Side-chain changes in a minibinder against a Clostridioides single-stranded DNA-binding protein

Target sequence: MKEFGTNKIQLQGMLLDKFTFSHEITLQNNNEYIMDLDYKEIFYENRLSIKTGDKEDVINLLFNKKLISNLKKGNRVNINGQIRTTNKVVNGKNKLLVYVYVLDVKYTEEKTYLNIAELEGYLCCEKNYWNTPKTGASCNTKLRVYRYYEKADYIPIVLWGVNATTCNKFELNTKIKVSGRFISRQYKKDLGNGNLETNTSYELFVSSMQKLS

Starting binder sequence: FNVNPDYDDPKLLMKLLLRMFVVVHKVKKSDPELFQRLKKHIKDMLYLVMQGAPVDEKKFGKVMKKFQKDAEKLPEKDRKEMQKVFDQYNKESQ

Backbone model:
């Protein structure tokens, strides 16, 4: 039985930054012939602004260098990619970085915005469930989405209403398919000395859900 | 060169590509231009595989066809060895 599923996202919006170097990947192998392959891929970072009404979502992007020819700050783009996570050490603390790994990018003059994602994965974490008369039902959790053998991303999701109540009843490791918008949310964090830091969290705001197993 | 890629198994596709490169490397000295073209095709397919499952069938298939066309130019000994690599993959992917 295959353990991985769908991970796809389409975004349309405006590039906010100059591209900055992120990292490179090489292929290391004890076979002398394989070393002569000299495989290297170089990656750059940017951010994408997506507006829905009065709300702005700012999404981290990772591009292969091959994709960024003729793109610059202020260009509008249509992106297809995958939602991915990594742990990054910032000031001695592990932070979860959530980003879009770009598979395809096109320049566009269209001023419209797109934000739709589809994920298949396993419920893997405790559910933070609320149901109050004022707010209705909500459920915050994470979805374990495999890329390939032994590599998974743990993607925050939020469900509302009937989907939240239904998801809250599911067992650990239930496989689900979700679709929705990939959003950013800013919040203030007390650094413990009276100073506040503006942080950003990222999550899939789920509009539809289907139990797969 | 007949291959039925399993686009839901990037690890097995990577094994295929690395085995293909071992054969390609054998012409590095005798036909360096063909070596570089075949090497480039393999690197392009590795990039697609490293993006995870499912592997992009349209893009991977297009590059594989370019590889197969250039691989017809390999010496007969090396073409036979390449065919064995593809045959082994097809057996393993069942």
């Amino acid at each position: 039985m295959k353990e991985f599923g769908t991970n796809k996202i389409q975004l349309q919006g405006m590039l906010l930054d100059k591209f900055t170097f992120s990292h490179e990947i090489t292929l290391q192998n004890n076979n002398e012939y394989i070393m002569d392959l000299d495989y290297k891929e170089i990656f750059y970072e940017n951010r994408l602004s997506i507006k829905t009404g009065d709300k702005e979502d700012v999404i981290n992007l990772l591009f292969n260098k091959k994709l960024i020819s003729n793109l610059k700050k202020g260009n509008r783009v249509n992106i297809n990619g995958q939602i991915r996570t990594t742990n990054k050490v910032v000031n001695g603390k592990n932070k979860l970085l959530v980003y879009v790994y770009v598979l395809d990018v096109k320049y566009t003059e269209e001023k419209t915005y797109l934000n739709i994602a589809e994920l298949e994965g396993y419920l893997c974490c405790e559910k933070n469930y609320w149901n109050t008369p004022k707010t209705g039902a909500s459920c915050n959790t994470k979805l374990r989405v495999y890329r390939y053998y032994e590599k998974a991303d743990y993607i925050p999701i939020v469900l509302w209403g009937v989907n939240a109540t239904t998801c809250n009843k599911f067992e650990l490791n239930t496989k689900i398919k979700v679709s929705g918008r990939f959003i950013s949310r800013q919040y203030k964090k007390d650094l413990g000395n009276g100073n506040l830091e503006t942080n950003t969290s990222y999550e899939l705001f789920v509009s539809s859900m289907q139990k797969l197993s | 060169f007949n291959v039925n890629p399993d686009y839901d198994d990037p690890k097995l596709l990577m094994k295929l590509l690395l085995r293909m490169f071992v054969v390609v490397h054998k012409v590095k000295k005798s036909d360096p231009e063909l070596f570089q073209r075949l090497k480039k095709h393999i690197k392009d397919m590795l990039y697609l595989v490293m993006q995870g499952a499912p592997v992009d069938e349209k893009k991977f298939g297009k590059v594989m066809k370019k590889f197969q066309k250039d691989a017809e130019k390999l010496p007969e000994k090396d073409r036979k060895e390449m065919q064995k690599v593809f045959d082994q993959y097809n057996k393993e992917s069942q």

The binder's first two helices lay against a target surface running from Tyr33 to Tyr39, while its loops reached toward target Arg84, Leu103 and the loop around Tyr149. All structures and outcomes were computed, not measured by experiment. Each round changed the best binder so far, called the baseline.

The first round combined Asp8Gly, at a loop residue salt-bridged to target Lys2, with Phe35Leu, at a second-helix residue that grazed target Asp36. After these changes, the binder was predicted to bind far more loosely. No reliable pose emerged. Losing the charge pair or loosening the backbone with glycine might have contributed, as might the smaller side chain at 35.

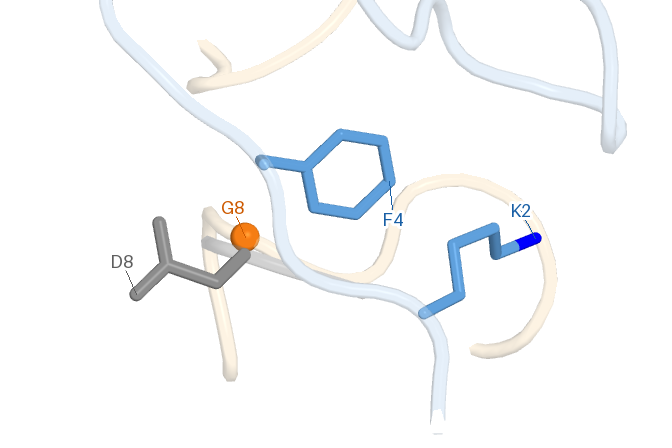
Asp8Gly near target Lys2 and Phe4, with the old side chain gray, the new residue orange and the target blue. Each close-up shows one of several predicted models, with close polar atoms joined by dashes; a bond that most other predictions lack is treated as absent in the text.

The second round paired Asp44Leu and Leu46Met in the second helix. Asp44 had no lasting target contact, whereas Leu46 rested on target Leu37 and Tyr39. The changes left the predicted hold looser and the pose uncertain. Flexible methionine perhaps fitted less snugly, although its effect was not isolated.

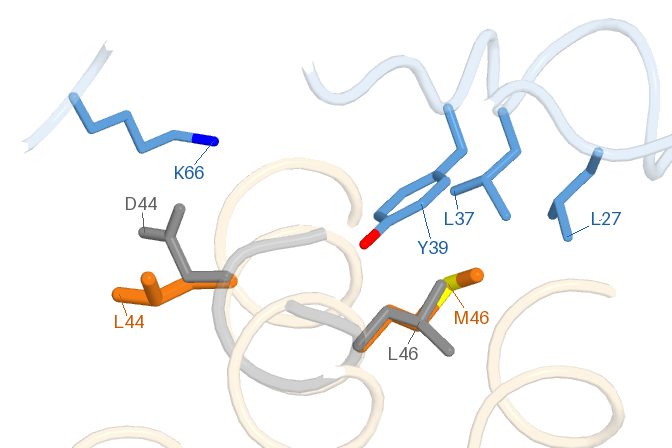
Leu46Met and Asp44Leu with target Leu27, Leu37, Tyr39 and Lys66.

The third round combined Asp8Asn with Lys39Leu. Asp8 paired with target Lys2, and Lys39, in the second helix, lay against target Leu37 and hydrogen-bonded to the backbone of Asp36. The baseline was predicted to be much the better binder. The variant could not be placed reliably, possibly because asparagine lacks the charge and leucine's side chain cannot hydrogen-bond.

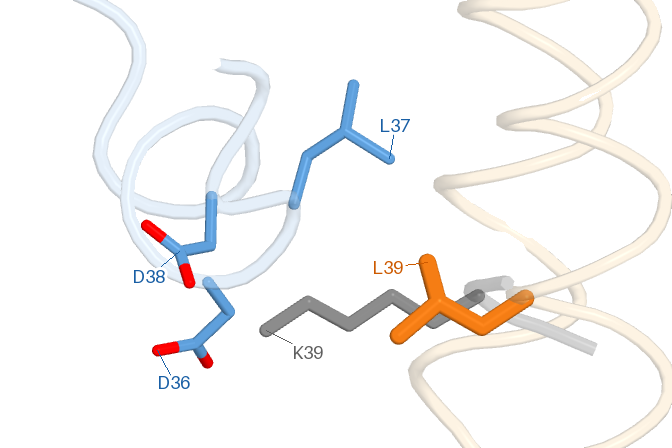
Lys39Leu beside target Asp36, Leu37 and Asp38.

The fourth round introduced Asp9Glu and Phe21Ser. Loop residue Asp9 brushed target Phe4, while Phe21, in the first helix, covered target Tyr33, Ile34, Asp36 and Leu37. This variant was expected to bind far less strongly, and it had no dependable pose. Replacing a large ring with small, polar serine was the likelier cause, since it would uncover a mostly hydrophobic patch.

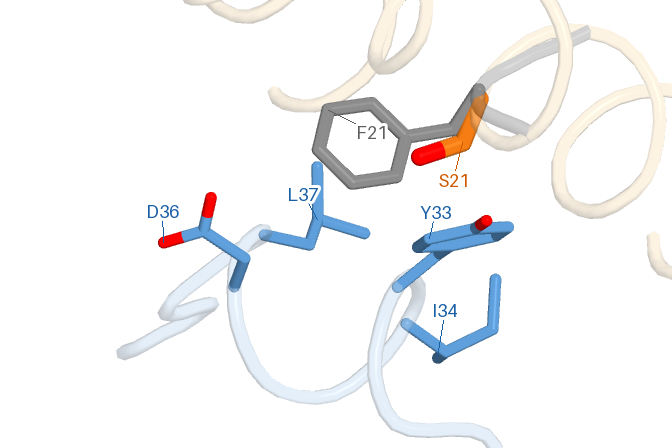
Phe21Ser overlaid on the baseline pose, with target Tyr33, Ile34, Asp36 and Leu37.

The fifth round tested Lys28His and Gln51Asp. Lys28, in the first helix, formed a salt bridge with target Asp36. Loop residue Gln51 lay on target Tyr101 and Leu103, its backbone bonded to Arg84. After these changes, the computed binding was far looser, with no convincing pose. Mostly neutral histidine might have lost the salt bridge, and short, charged aspartate might have packed poorly.

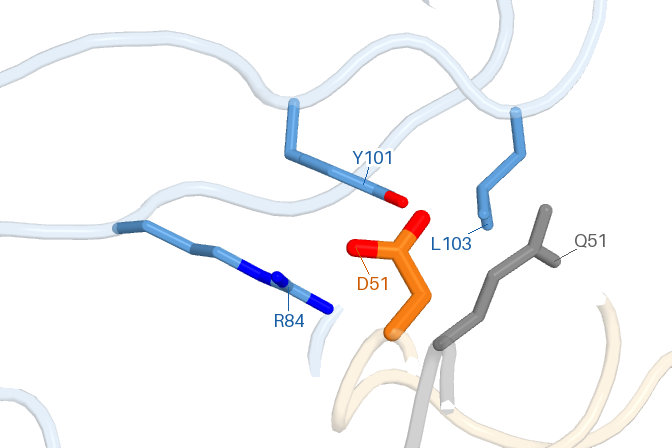
Gln51Asp overlaid on the baseline pose, with target Arg84, Tyr101 and Leu103.

The sixth round made Leu18Arg, at a first-helix residue resting on target Ile34. The change left the modelled hold looser. Arginine still touched Ile34, and contacts were even gained elsewhere, so the cost perhaps came from putting a charge beside a hydrophobic side chain.

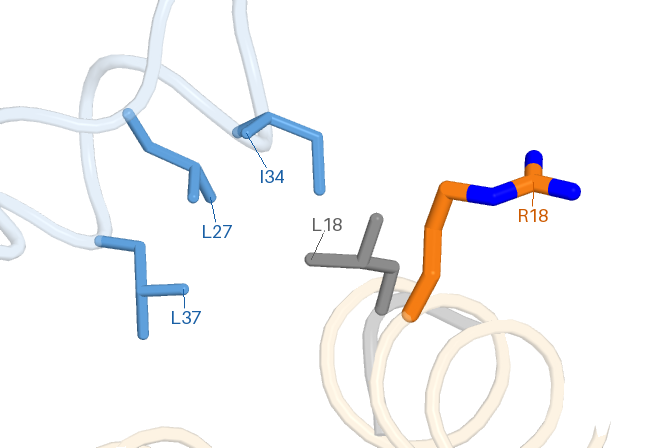
Leu18Arg with target Leu27, Ile34 and Leu37.

The seventh round tried Lys39Arg, where lysine met target Leu37 and the Asp36 backbone. The variant was predicted roughly to match the baseline and was not kept. Arginine preserved both interactions, as suited another long hydrogen-bond donor.

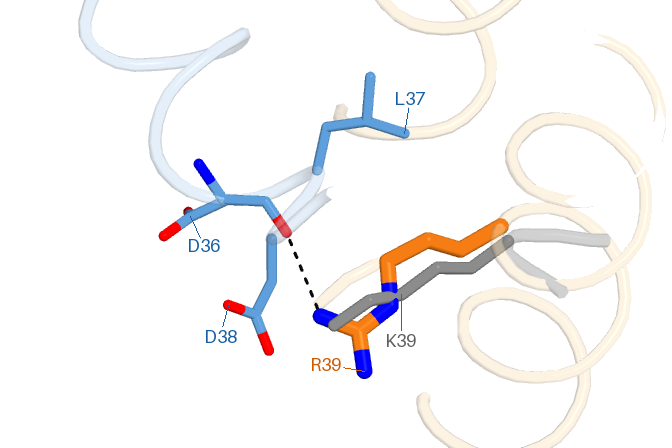
Lys39Arg beside target Asp36, Leu37 and Asp38.

The eighth round made Leu46His, at the residue nestled against target Leu37 and Tyr39. This variant was predicted to bind much less strongly, and its pose was unresolved. A polar ring presumably suited this hydrophobic spot poorly. Together with the methionine variant, this suggested that both leucine's shape and its nonpolar character mattered.

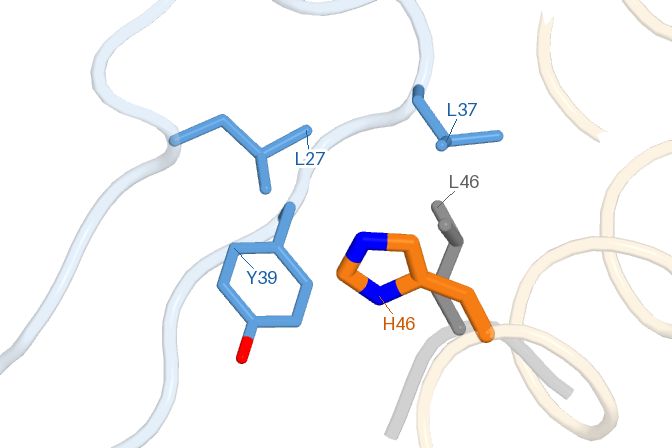
Leu46His with target Leu27, Leu37 and Tyr39.

The ninth round combined Val22Lys with Gln51Arg. Val22, in the first helix, touched target Tyr33, and Gln51 met target Arg84, Tyr101 and Leu103. After these changes, the binder was expected to bind more tightly, and it became the baseline. Lys22 stayed on Tyr33, while Arg51 kept the old contacts and added a hydrogen bond to the Leu103 backbone. Arginine's reach might have helped, but neither change was tested alone.

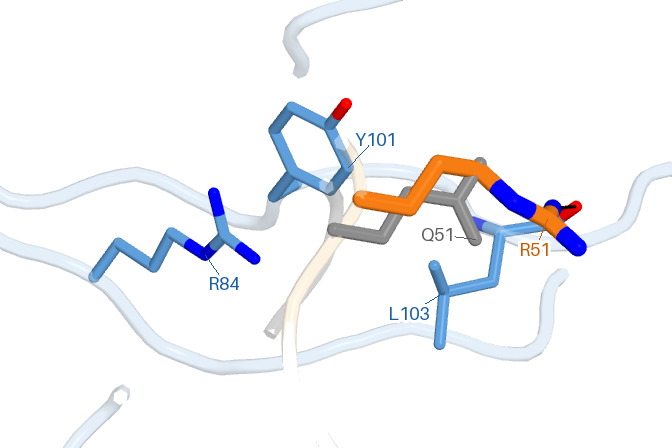
Gln51Arg with target Arg84, Tyr101 and Leu103.

The tenth round repeated Lys39Arg on this baseline, where lysine still met target Leu37 and the Asp36 backbone. The change left the predicted hold tighter and was carried forward. Arginine had the same partners, so the contacts did not explain the gain. Given the earlier tie, its value might have depended on the surrounding sequence.

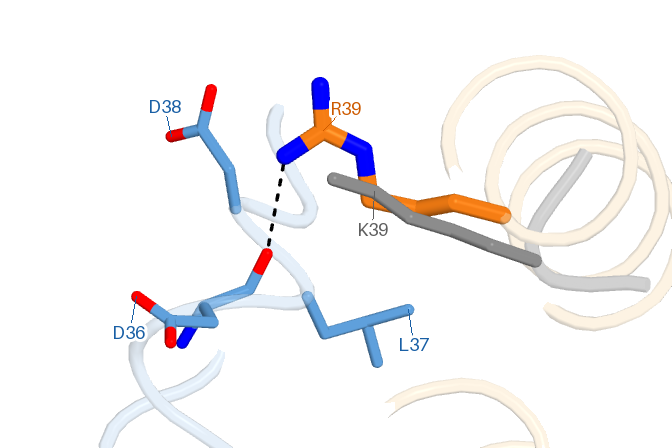
Lys39Arg beside target Asp36, Leu37 and Asp38.

The eleventh round tested Tyr47Gln, at a second-helix ring lying against target Glu41 and Asn64. The baseline was expected to remain the better binder. Glutamine only skimmed those residues and target Tyr39 and Lys66, which suggested that a narrower side chain could not fill the space.

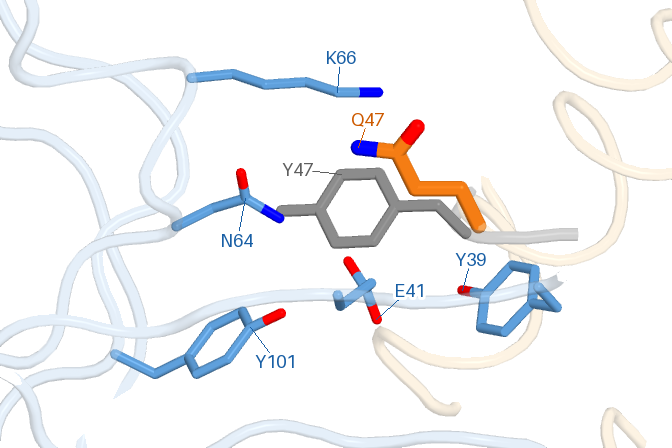
Tyr47Gln among target Tyr39, Glu41, Asn64, Lys66 and Tyr101.

The twelfth round paired Lys11Asn, in the first helix, with Met50Leu, in the second. Lys11 grazed target Tyr149, and Met50 rested on target Tyr39. The variant was computed to bind about as strongly and was set aside. Asn11 made no lasting contact, while Leu50 stayed on Tyr39, so either hydrophobic residue seemed adequate at 50.

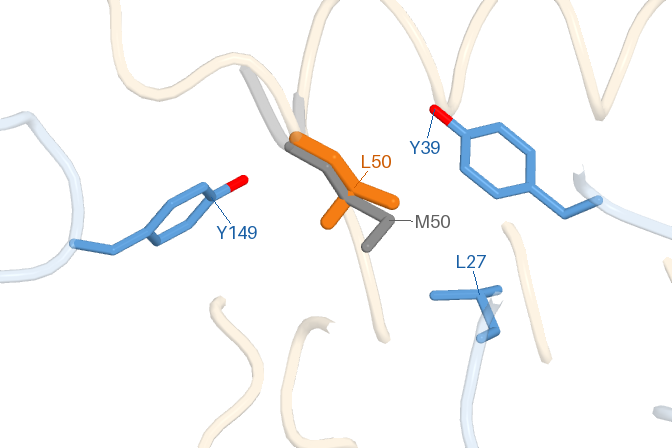
Met50Leu with target Leu27, Tyr39 and Tyr149.

The thirteenth round combined Lys43Gln with Val55Ile. Lys43, in the second helix, lay on target Leu37 and Tyr39 and bonded to the Asp38 backbone, while loop residue Val55 touched target Tyr148. After these changes, the binder was predicted to bind more tightly, and both were kept. Gln43 hydrogen-bonded to the backbones of both Leu37 and Asp38 while still touching Tyr39, and Ile55 stayed on Tyr148. Either the amide, which can donate and accept hydrogen bonds, or the bulkier isoleucine could have been responsible.

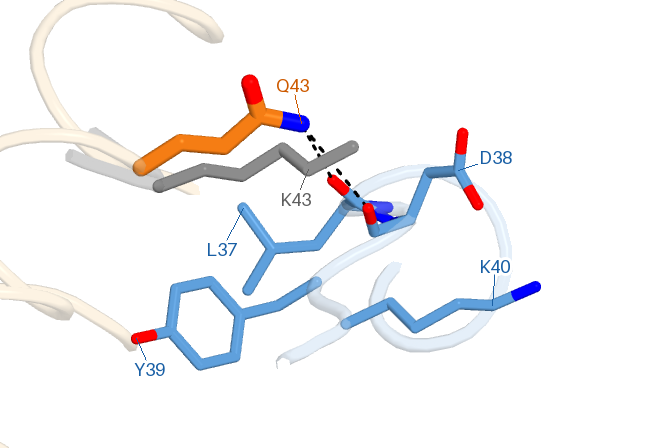
Lys43Gln beside target Leu37, Asp38, Tyr39 and Lys40.

The fourteenth round made His25Arg, at a first-helix residue that touched target Tyr33 and hydrogen-bonded to Asp36. The change left the predicted hold about as it was and was not adopted. Arginine stayed on Tyr33 and formed salt bridges with target Glu32 and Asp36. Their benefit was perhaps offset by the cost of shedding water and fixing a flexible side chain.

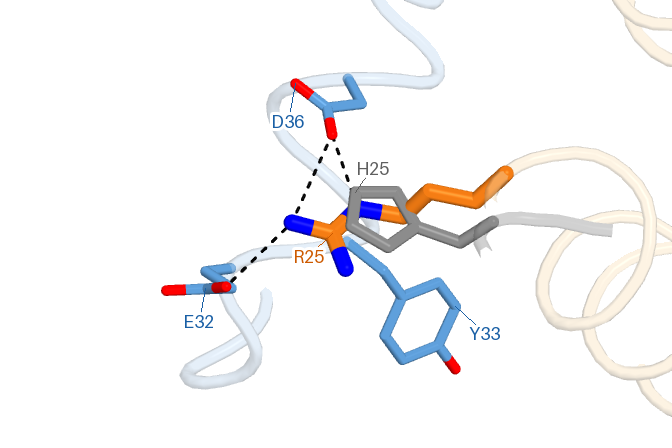
His25Arg with target Glu32, Tyr33 and Asp36.

The fifteenth round tried Met14Lys, at a first-helix position with no persistent target contact. The variant was expected roughly to match the baseline, which stood. Lysine merely brushed target Leu27 and Tyr149, probably too lightly to matter.

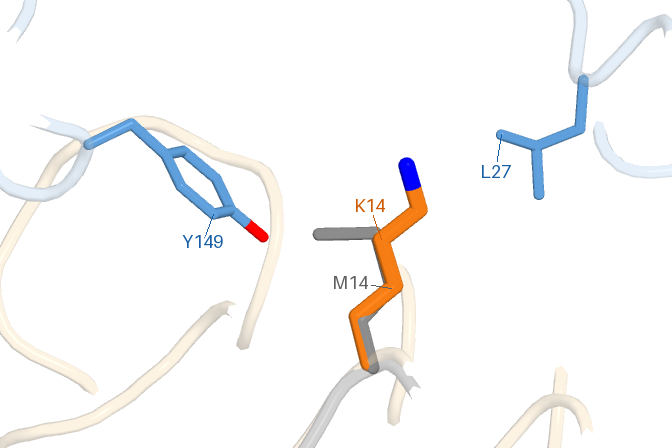
Met14Lys near target Leu27 and Tyr149.

The sixteenth round paired His25Arg with Lys29Asp in the first helix. His25 met target Tyr33 and Asp36, whereas Lys29 had no regular partner on the target. This variant was predicted to bind about as strongly and was not kept. Arg25 again paired with target Glu32 and Asp36, and Asp29 stayed clear of the target, so the charge reversal apparently mattered little.

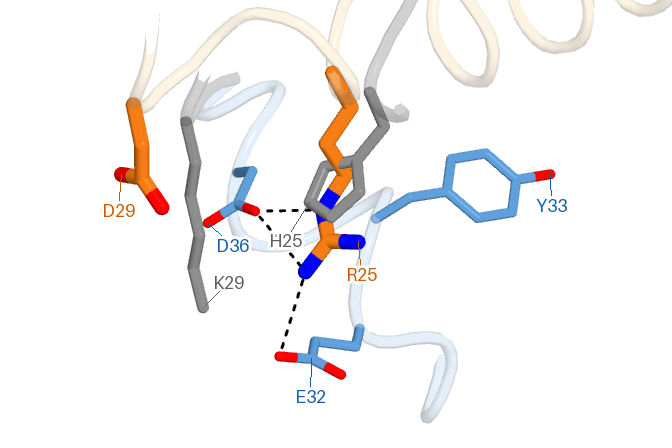
His25Arg and Lys29Asp with target Glu32, Tyr33 and Asp36.

The seventeenth round made Tyr47Met. The tyrosine now lay on target Asn64 and Lys66, its backbone bonded to Tyr39. After this change, the binder was expected to bind more loosely, so the baseline stood. Methionine settled against target Glu41 instead, and binder Gln43 and Gly52 lost contacts with target Tyr39 and Tyr148, respectively. As with glutamine, a slender chain seemed a poor substitute for the broad ring.

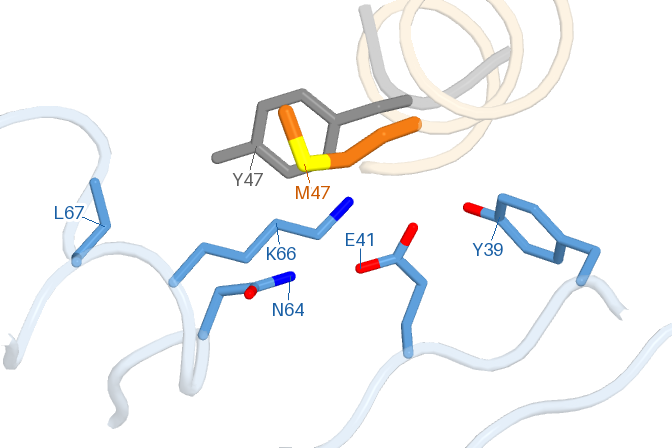
Tyr47Met among target Tyr39, Glu41, Asn64, Lys66 and Leu67.

The best design carried Val22Lys, Lys39Arg, Lys43Gln, Gln51Arg and Val55Ile. It was predicted to bind far better than the starting binder, with a confidently modelled interface.

Final binder sequence: FNVNPDYDDPKLLMKLLLRMFKVVHKVKKSDPELFQRLRKHIQDMLYLVMRGAPIDEKKFGKVMKKFQKDAEKLPEKDRKEMQKVFDQYNKESQ

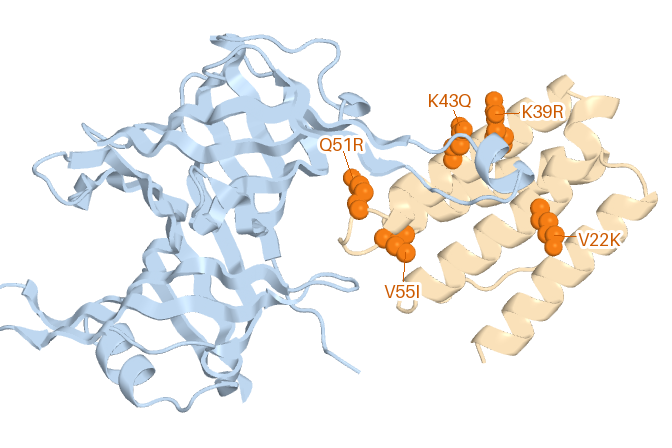
The final complex, with the target pale blue, the binder pale orange and the changed side chains as orange spheres.

The predictions favored a hydrophobic core on the target's Tyr33 to Tyr39 stretch, supplied by binder Leu18, Phe21, Leu46 and methionine or leucine at 50, with a broad ring at 47 against target Asn64 and Lys66. Around this core they favored long polar side chains that reached the target's backbone: Arg39 at Asp36, Gln43 at Leu37 and Asp38, and Arg51 at Leu103. Binder Lys28 and histidine or arginine at 25 engaged target Asp36, while Lys22 and Ile55 rested on target Tyr33 and Tyr148. The support for the residues at 22, 43, 51 and 55 came only from paired changes.

The predictions argued against arginine at binder position 18, histidine at 46 and slender side chains at 47. Less certainly, they argued against shrinking Phe21 or replacing Asp8, Lys28 or the long donor at 39. Extra salt bridges at 25 and charge changes at 14 and 29 brought no predicted gain.